# Swapping side chains on a nanobody against an OmpA family protein

The target is an OmpA family protein from Pseudomonadota, the large bacterial phylum that includes *E. coli*. Proteins of this family typically sit in the cell envelope, where the OmpA-like domain binds peptidoglycan.

Target sequence: MMRRAAFGAALAASALSACAGPSLLLLDNEDGSSEGALAVIDEGCGNPDGSTIAGSFTRTKLTGCAPRPKGVGADGLKPDERALINDLPPPPARFIMYFVPDTTDLAPGSEGMIEALDRHFKARPGAEIEIIGYTDTVGKADYNLVLSQKRAEEIKGRLVQMGFPTGVITTTGRGETELRFPTPDETENGGNRRVEIIVR

The binder is a nanobody, a single antibody domain that reaches its target mainly through three loops, CDR1, CDR2 and CDR3. Residues are numbered straight along each chain, not by an antibody scheme.

Starting nanobody: QVQLVESGGGLVQAGGSLRLSCAASRSDFNILAAGWYRQAPGKQRELVADIIGDRPPKYADSVKGRFTIARDNAKNTAYLQMNSLKPEDTAVYYCNAMSPSNGGRQLWGQGTQVTVSS

In silico complex, binder last:
Amino acid sequence: MMRRAAFGAALAASALSACAGPSLLLLDNEDGSSEGALAVIDEGCGNPDGSTIAGSFTRTKLTGCAPRPKGVGADGLKPDERALINDLPPPPARFIMYFVPDTTDLAPGSEGMIEALDRHFKARPGAEIEIIGYTDTVGKADYNLVLSQKRAEEIKGRLVQMGFPTGVITTTGRGETELRFPTPDETENGGNRRVEIIVR
Amino acid sequence: QVQLVESGGGLVQAGGSLRLSCAASRSDFNILAAGWYRQAPGKQRELVADIIGDRPPKYADSVKGRFTIARDNAKNTAYLQMNSLKPEDTAVYYCNAMSPSNGGRQLWGQGTQVTVSS
């Protein structure tokens, strides 16, 4: 004896959470290198330093307290991810020009670089230009700060004479910081006496 | 807050001389580099002369031997001595200065008119 009739079918709608939780796709750097990493910080997980995600072409679900990257490769991208990546603007173009020591005079061969820069800029609607001057380690740091700024301004002046709008060009002097070729102080190096020009 | 104050412009006969001055309004703006630029009507601004620290000055070819740039740290002032002036030297002359105290960024004066009559 004893049977049981259950009345009331509560259909649990399988809540098809149509939203997967947030995820992160880590890609190559613009230069094709795979050296990027991100920190994920979630205060609710008791890990104030967060977790590190590294490895190009990985997808990481950001649900839970221990994110784990999964490699997907370039071929494992979803269609919407691939479309977004294909719509990215082209990477910045970078130009380097060198200087005669202790001057704002360009070393021989740099004039063709300015013409190439002009063509590149005109091919990018709405482009902006950043010009960054550098020195080697010879001389006082405050002198080199000013010399590096003067070098950047020399290049800007040439671009403005060619019809570039002043408002799209920024100049920065970095002096003897951020050496391209590491040297001790008071060391001449022609590879460090340069401007770097970035067209974005 | 820092201003460059230009003076010494005016009207002069061909062959005459003028001395332009450019003073920084604050003593802590130590002029380390200075330049003079000019802009004639309908032309782009061009470099006339510049000087960085104690290095030899740089001049435009059109003014070499006639113009002299100098920097006076004690007076926080830059000068342009203009000799043997020609009608083609007629322009608005602008002072430009740079100092480590403002990160090496350019500071510009308002300009002073130089007119050379024939």

Both the structures and the verdicts here are computed: a model built each interface and a score judged it, so nothing below has been measured.

## The site and the starting interface

The nanobody sits mainly against a target helix running through Asp142, Tyr143, Leu145, Val146, Leu147, Gln149, Lys150 and Glu153. This surface mixes greasy side chains with charged ones. Nearby are a loop carrying the acidic Asp102 and strand residues Thr171 and Gly173.

In the starting model, the binder's Leu32 (CDR1) rests on the target's Val146. From CDR2, Asp50 pairs with Lys150, Ile52 covers Tyr143 and Lys150, Arg55 forms a salt bridge with Asp102, and Lys58 reaches Thr104 and Asp105. From CDR3, Met98 lies over Val146, Gln149 and Lys150, Pro100 meets Asp142, and Gln106 hydrogen-bonds to Glu153.

Each trial changes one binder residue in the incumbent, the best design so far. A swap is carried forward only if it scores above the incumbent.

## Trial 1: G104I

Gly104 sits in CDR3, close to the target's Leu145 and Gln149. Swapping it for isoleucine is predicted to be beneficial, and I104 is carried forward. Glycine has no side chain to offer, so its contact is slight; Ile104 lies firmly against both residues. Elsewhere, Lys58 gains a salt bridge with Glu154, while Asp50 loses its pairing with Lys150. The likely reason for the gain is the added greasy surface beside Leu145.

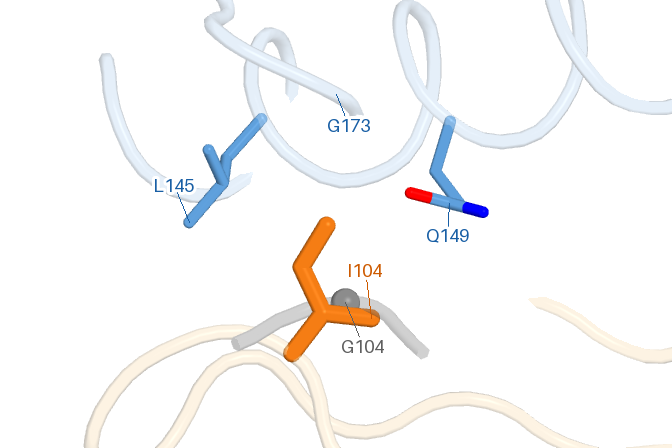
Close-up of G104I, with the old side chain gray, the new one orange and the target's Leu145, Gln149 and Gly173 blue. Each close-up shows one of several predicted models, with close polar atoms joined by dashes; some don't hold up in repeat predictions, and the text doesn't count them.

## Trial 2: G103M

Next door in CDR3, Gly103 makes only light contact with the target's Leu145. With methionine here, predicted binding is reduced, and the incumbent stays. Methionine could in principle suit a leucine, but the model finds no dependable placement for it. Perhaps this spot has little room for a long side chain, though the contacts alone don't settle that.

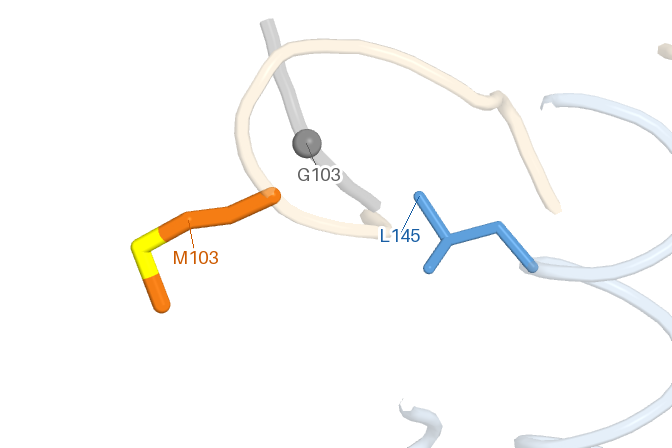
Close-up of G103M, with the target's Leu145 drawn.

## Trial 3: D50E

Asp50, in CDR2, lies near the target's Lys150 but has only a faint contact with it in the incumbent. Lengthening it to glutamate is predicted to be neutral, so the swap is not kept. Glu50 does form a salt bridge with Lys150, and Leu32 also picks up contact with Asp142. The charge match is sensible, yet the score barely moves; one possibility is that a salt bridge exposed to water adds little.

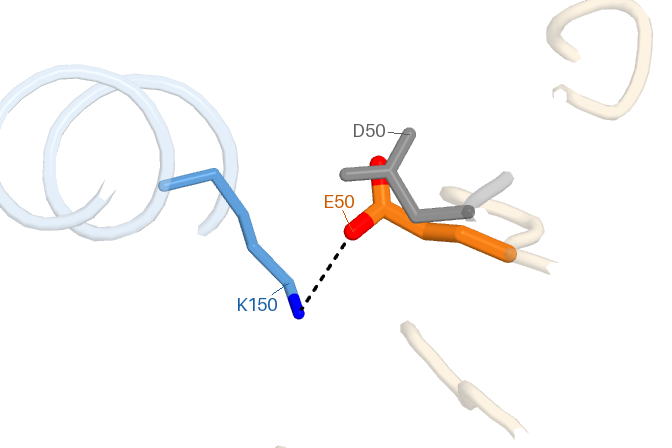
Close-up of D50E, with the target's Lys150 drawn.

## Trial 4: G103Q

This trial returns to Gly103, beside Leu145, and puts glutamine there. The swap is predicted to destabilize the complex, and the incumbent remains. Gln103 finds no lasting partner on the target, and the hydrogen bond between the binder's Gln106 and the target's Glu153 disappears. A polar side chain has little to gain from leucine, which may be part of the cost.

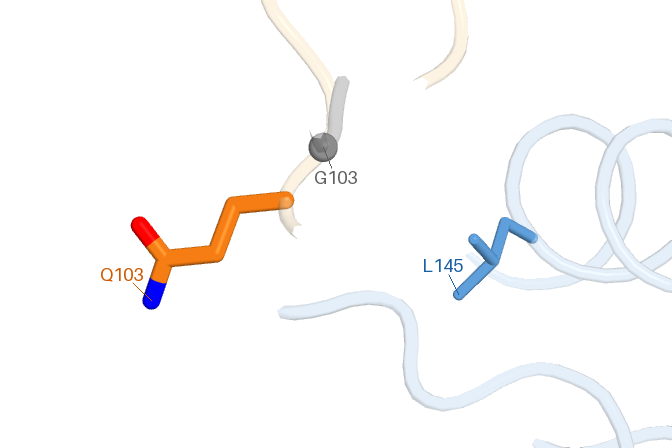
Close-up of G103Q, with the target's Leu145 drawn.

## Trial 5: N96W

Asn96 is at the start of CDR3, only grazing the target's Lys150. Replacing it with tryptophan is computed to be strongly unfavorable, and the design is dropped. Tryptophan can stack well on a lysine's carbon chain, but here the model cannot place the ring with any confidence. The sheer size of the new side chain is a plausible culprit.

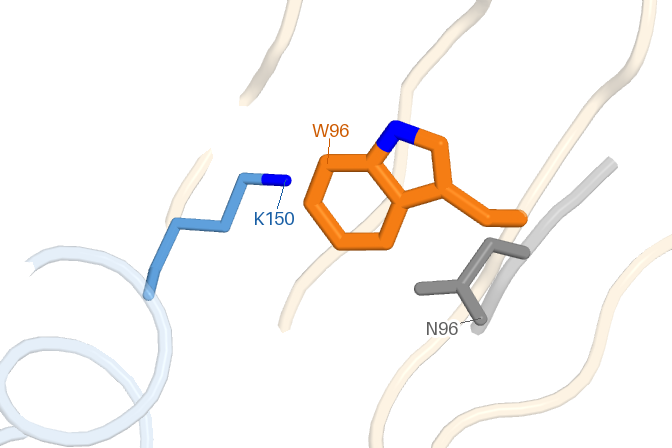
Close-up of N96W, with the target's Lys150 drawn.

## Trial 6: I52P

Ile52 is a central CDR2 residue, covering the target's Tyr143 and Lys150. With proline in its place, the design scores far below the incumbent and is set aside. The modelled position of Pro52 is unreliable, and the isoleucine's contacts are no longer seen. Proline is smaller and restricts the backbone, so it probably cannot stand in for isoleucine here.

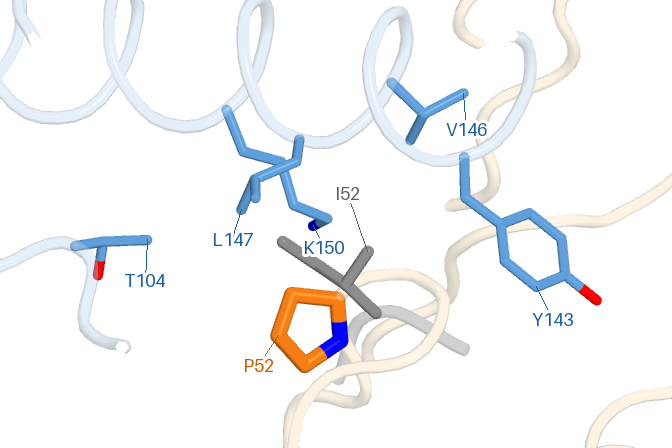
Close-up of I52P, with the target's Thr104, Tyr143, Val146, Leu147 and Lys150 drawn.

## Trial 7: R55Y

Arg55, also in CDR2, touches the target's Tyr143 and forms a salt bridge with Asp102. Changing it to tyrosine leaves predicted binding essentially unchanged, and arginine is retained. Tyr55 keeps the contact with Tyr143 but gives up Asp102. Around it, Asp50 regains its salt bridge with Lys150, Leu32 reaches Asp142, and the backbone of Asp54 hydrogen-bonds to Tyr143, while Ile52 lets go of Tyr143. These gains and losses may roughly cancel.

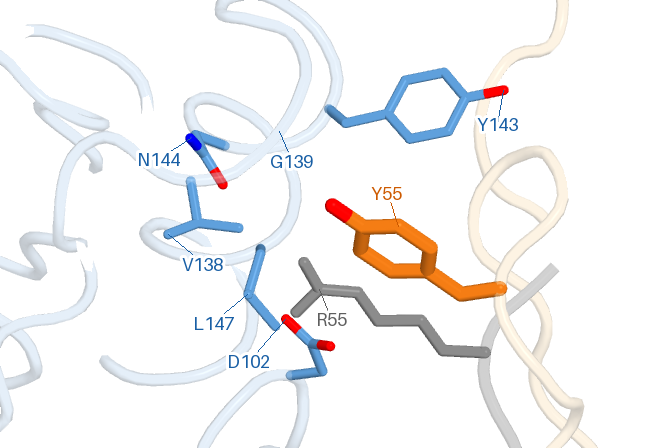
Close-up of R55Y, with the target's Asp102, Val138, Gly139, Tyr143, Asn144 and Leu147 drawn.

## Trial 8: I52F

Here Ile52, still resting on Tyr143 and Lys150, becomes phenylalanine. The swap is predicted to stabilize the complex by a large margin, and F52 joins the incumbent. Phe52 keeps both earlier contacts and extends to Val146 and Leu147. Nearby, Asp50 pairs with Lys150 again, Arg55 hydrogen-bonds to the backbone of Asp102, and Pro100 reaches Leu145; Lys58 loses its link to Glu154. The broader, greasy ring probably covers this mostly nonpolar patch better than isoleucine does.

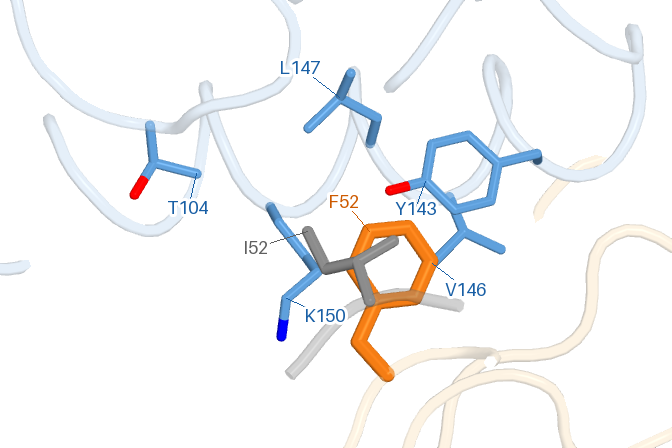
Close-up of I52F, with the target's Thr104, Tyr143, Val146, Leu147 and Lys150 drawn.

## Trial 9: M98F

Met98, in CDR3, lies across the target's Val146, Gln149 and Lys150. Exchanging it for phenylalanine is predicted to be deleterious, and methionine stays. The new ring holds all of those contacts and adds Glu153, and Arg105 gains contacts with Gln149 and the backbone of Gly173. However, Ile104 loses its packing against Leu145, Val146 and Gln149. The bulkier ring may be displacing a neighbor that matters more.

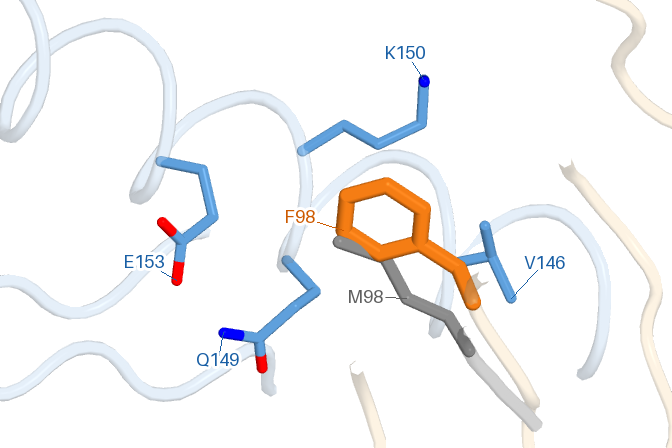
Close-up of M98F, with the target's Val146, Gln149, Lys150 and Glu153 drawn.

## Trial 10: L32I

Leu32 is the CDR1 residue resting on the target's Val146. Its replacement by isoleucine is computed to be highly unfavorable, so leucine is kept. Ile32 still touches Val146, but Pro100 loses Leu145 and Gln106 loses its hydrogen bond to Glu153. The two side chains are equal in size and differ only in branching, so shape may be the issue; the contacts don't fully explain so large a drop.

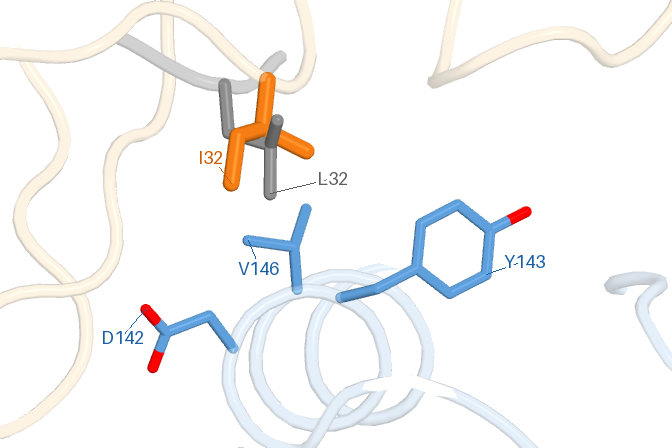
Close-up of L32I, with the target's Asp142, Tyr143 and Val146 drawn.

## Trial 11: F52L

Phe52 now covers Tyr143, Val146, Leu147 and Lys150 on the target, and this trial trims it to leucine. The result scores below the incumbent, which is unchanged. Leu52 touches the same residues, and Lys58 even gains a salt bridge with Asp105, but Pro100 loses Leu145 and Ile104 loses Val146. Leucine is greasy too, so the loss probably reflects its smaller, non-aromatic surface.

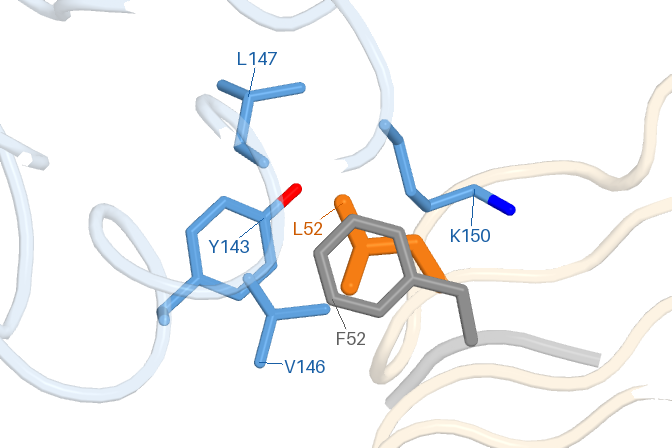
Close-up of F52L, with the target's Tyr143, Val146, Leu147 and Lys150 drawn.

## Trial 12: M98Y

Met98 is tested again, this time as tyrosine. Predicted binding is greatly reduced, and methionine holds its place. Tyr98 still contacts Val146, Gln149 and Lys150, yet the hydrogen bond from Gln106 to Glu153 is lost. As with phenylalanine, keeping the local contacts isn't enough. A rigid ring may fit less well here than methionine's flexible chain.

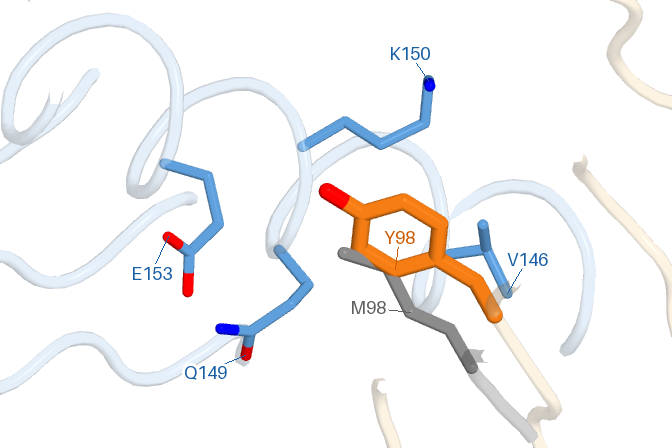
Close-up of M98Y, with the target's Val146, Gln149, Lys150 and Glu153 drawn.

## Trial 13: R55D

Arg55 currently hydrogen-bonds to the backbone of the target's Asp102. Turning it into aspartate is predicted to be severely destabilizing, and the change is discarded. Asp55 hydrogen-bonds to Tyr143 instead, and Pro100 loses Leu145. The swap puts a negative charge near the acidic Asp102, where repulsion is the likely problem.

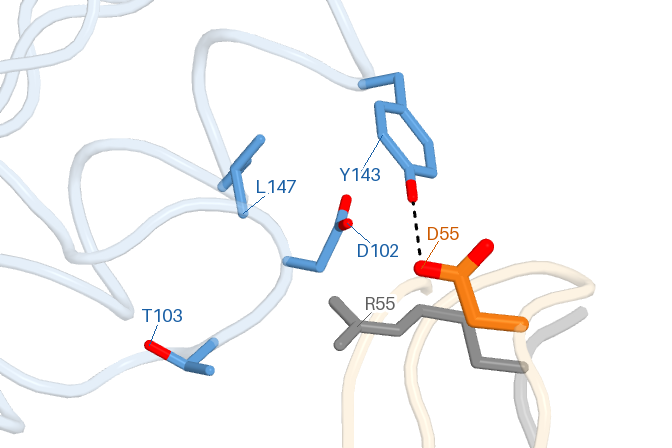
Close-up of R55D, with the target's Asp102, Thr103, Tyr143 and Leu147 drawn.

## Trial 14: R55K

The same arginine becomes lysine, which keeps the positive charge. This swap is predicted to be favorable, and K55 enters the incumbent. Lys55 retains the hydrogen bond to the backbone of Asp102 and adds a salt bridge with that residue. The extra charge pairing is a reasonable explanation for the gain.

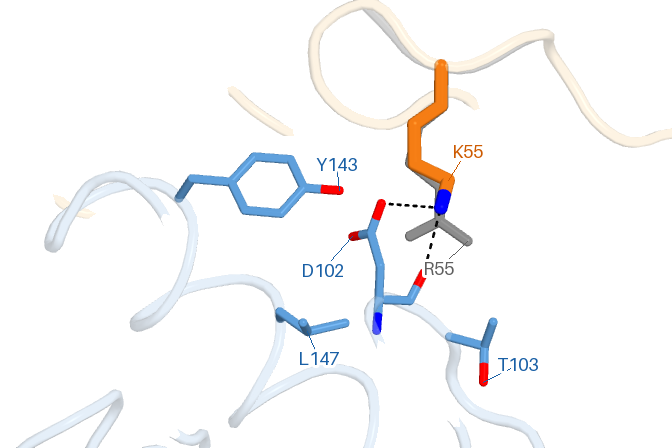
Close-up of R55K, with the target's Asp102, Thr103, Tyr143 and Leu147 drawn.

## Trial 15: Q106L

Gln106, late in CDR3, hydrogen-bonds to the target's Glu153. Substituting leucine is predicted to weaken binding substantially, and glutamine remains. Leu106 only brushes Gln149 and Glu153, and Ile104 loses contact with Leu145 and Gly173. Leucine cannot form the side-chain hydrogen bond that an acidic partner invites, which probably accounts for some of the loss.

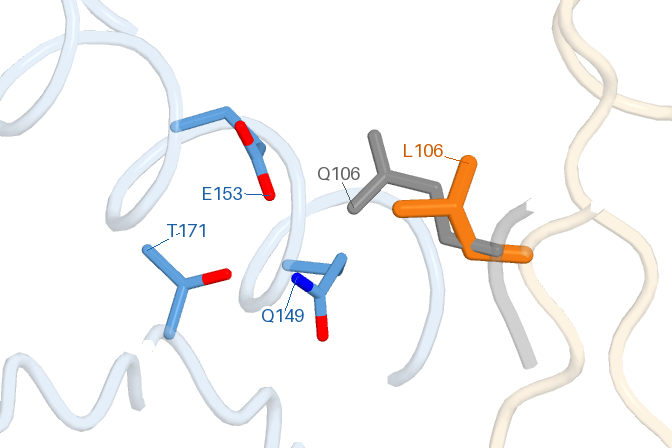
Close-up of Q106L, with the target's Gln149, Glu153 and Thr171 drawn.

## Trial 16: P100V

Pro100, in CDR3, rests on the target's Asp142, Leu145 and Val146. With valine there, the complex is predicted to be less stable, and proline is kept. Val100 holds on to Asp142 and Leu145 but not Val146, and Ile104 also drops Leu145. Both side chains are small and nonpolar, so proline's stiffening of the loop may be what counts.

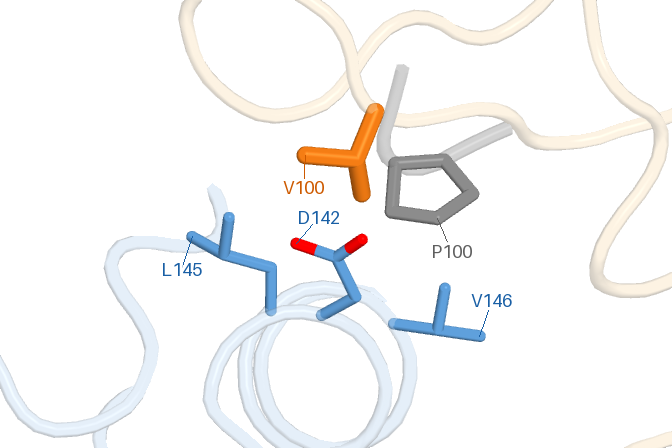
Close-up of P100V, with the target's Asp142, Leu145 and Val146 drawn.

## The final design

The best design carries G104I, I52F and R55K, and it scores far above the starting nanobody. Its interface is modelled with confidence, though whether it binds in reality is unknown.

Final nanobody: QVQLVESGGGLVQAGGSLRLSCAASRSDFNILAAGWYRQAPGKQRELVADIFGDKPPKYADSVKGRFTIARDNAKNTAYLQMNSLKPEDTAVYYCNAMSPSNGIRQLWGQGTQVTVSS

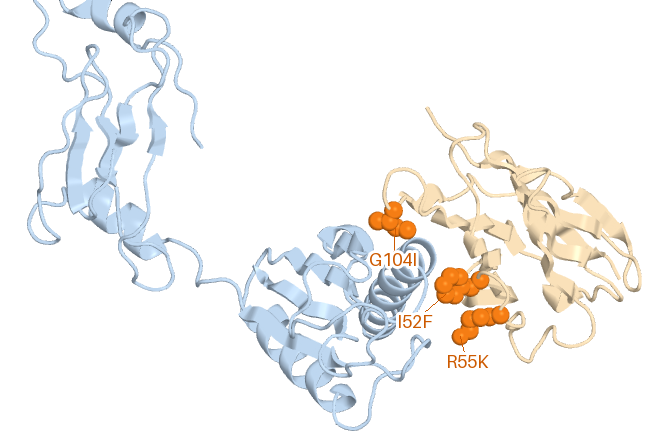
The whole final complex, with the target pale blue, the binder pale orange and the side chains that differ from the start shown as orange spheres.

## What this target wants from a binder

The predictions favor a greasy core laid over the helix, with polar and charged contacts around it. Position 52 is central: a broad aromatic side chain, phenylalanine, is preferred over isoleucine and leucine, and proline fares badly. Position 104 benefits from isoleucine in place of glycine, and several unfavorable swaps elsewhere coincide with Ile104 losing contacts.

Leu32, Met98 and Pro100 are best left alone. Close relatives or larger rings score lower there even when most local contacts survive, so a preserved contact is no guarantee of a preserved score.

Around the edge, charge and polarity should match the target. Near Asp102, position 55 favors lysine; tyrosine was neutral in an earlier background, while aspartate was strongly unfavorable. Gln106 should keep its hydrogen bond to Glu153. An acid at position 50 suits Lys150, but lengthening it brought no predicted gain.

Finally, avoid filling every gap. Methionine and glutamine at position 103, and tryptophan at position 96, all lower the predicted binding, and none settles into a steady contact.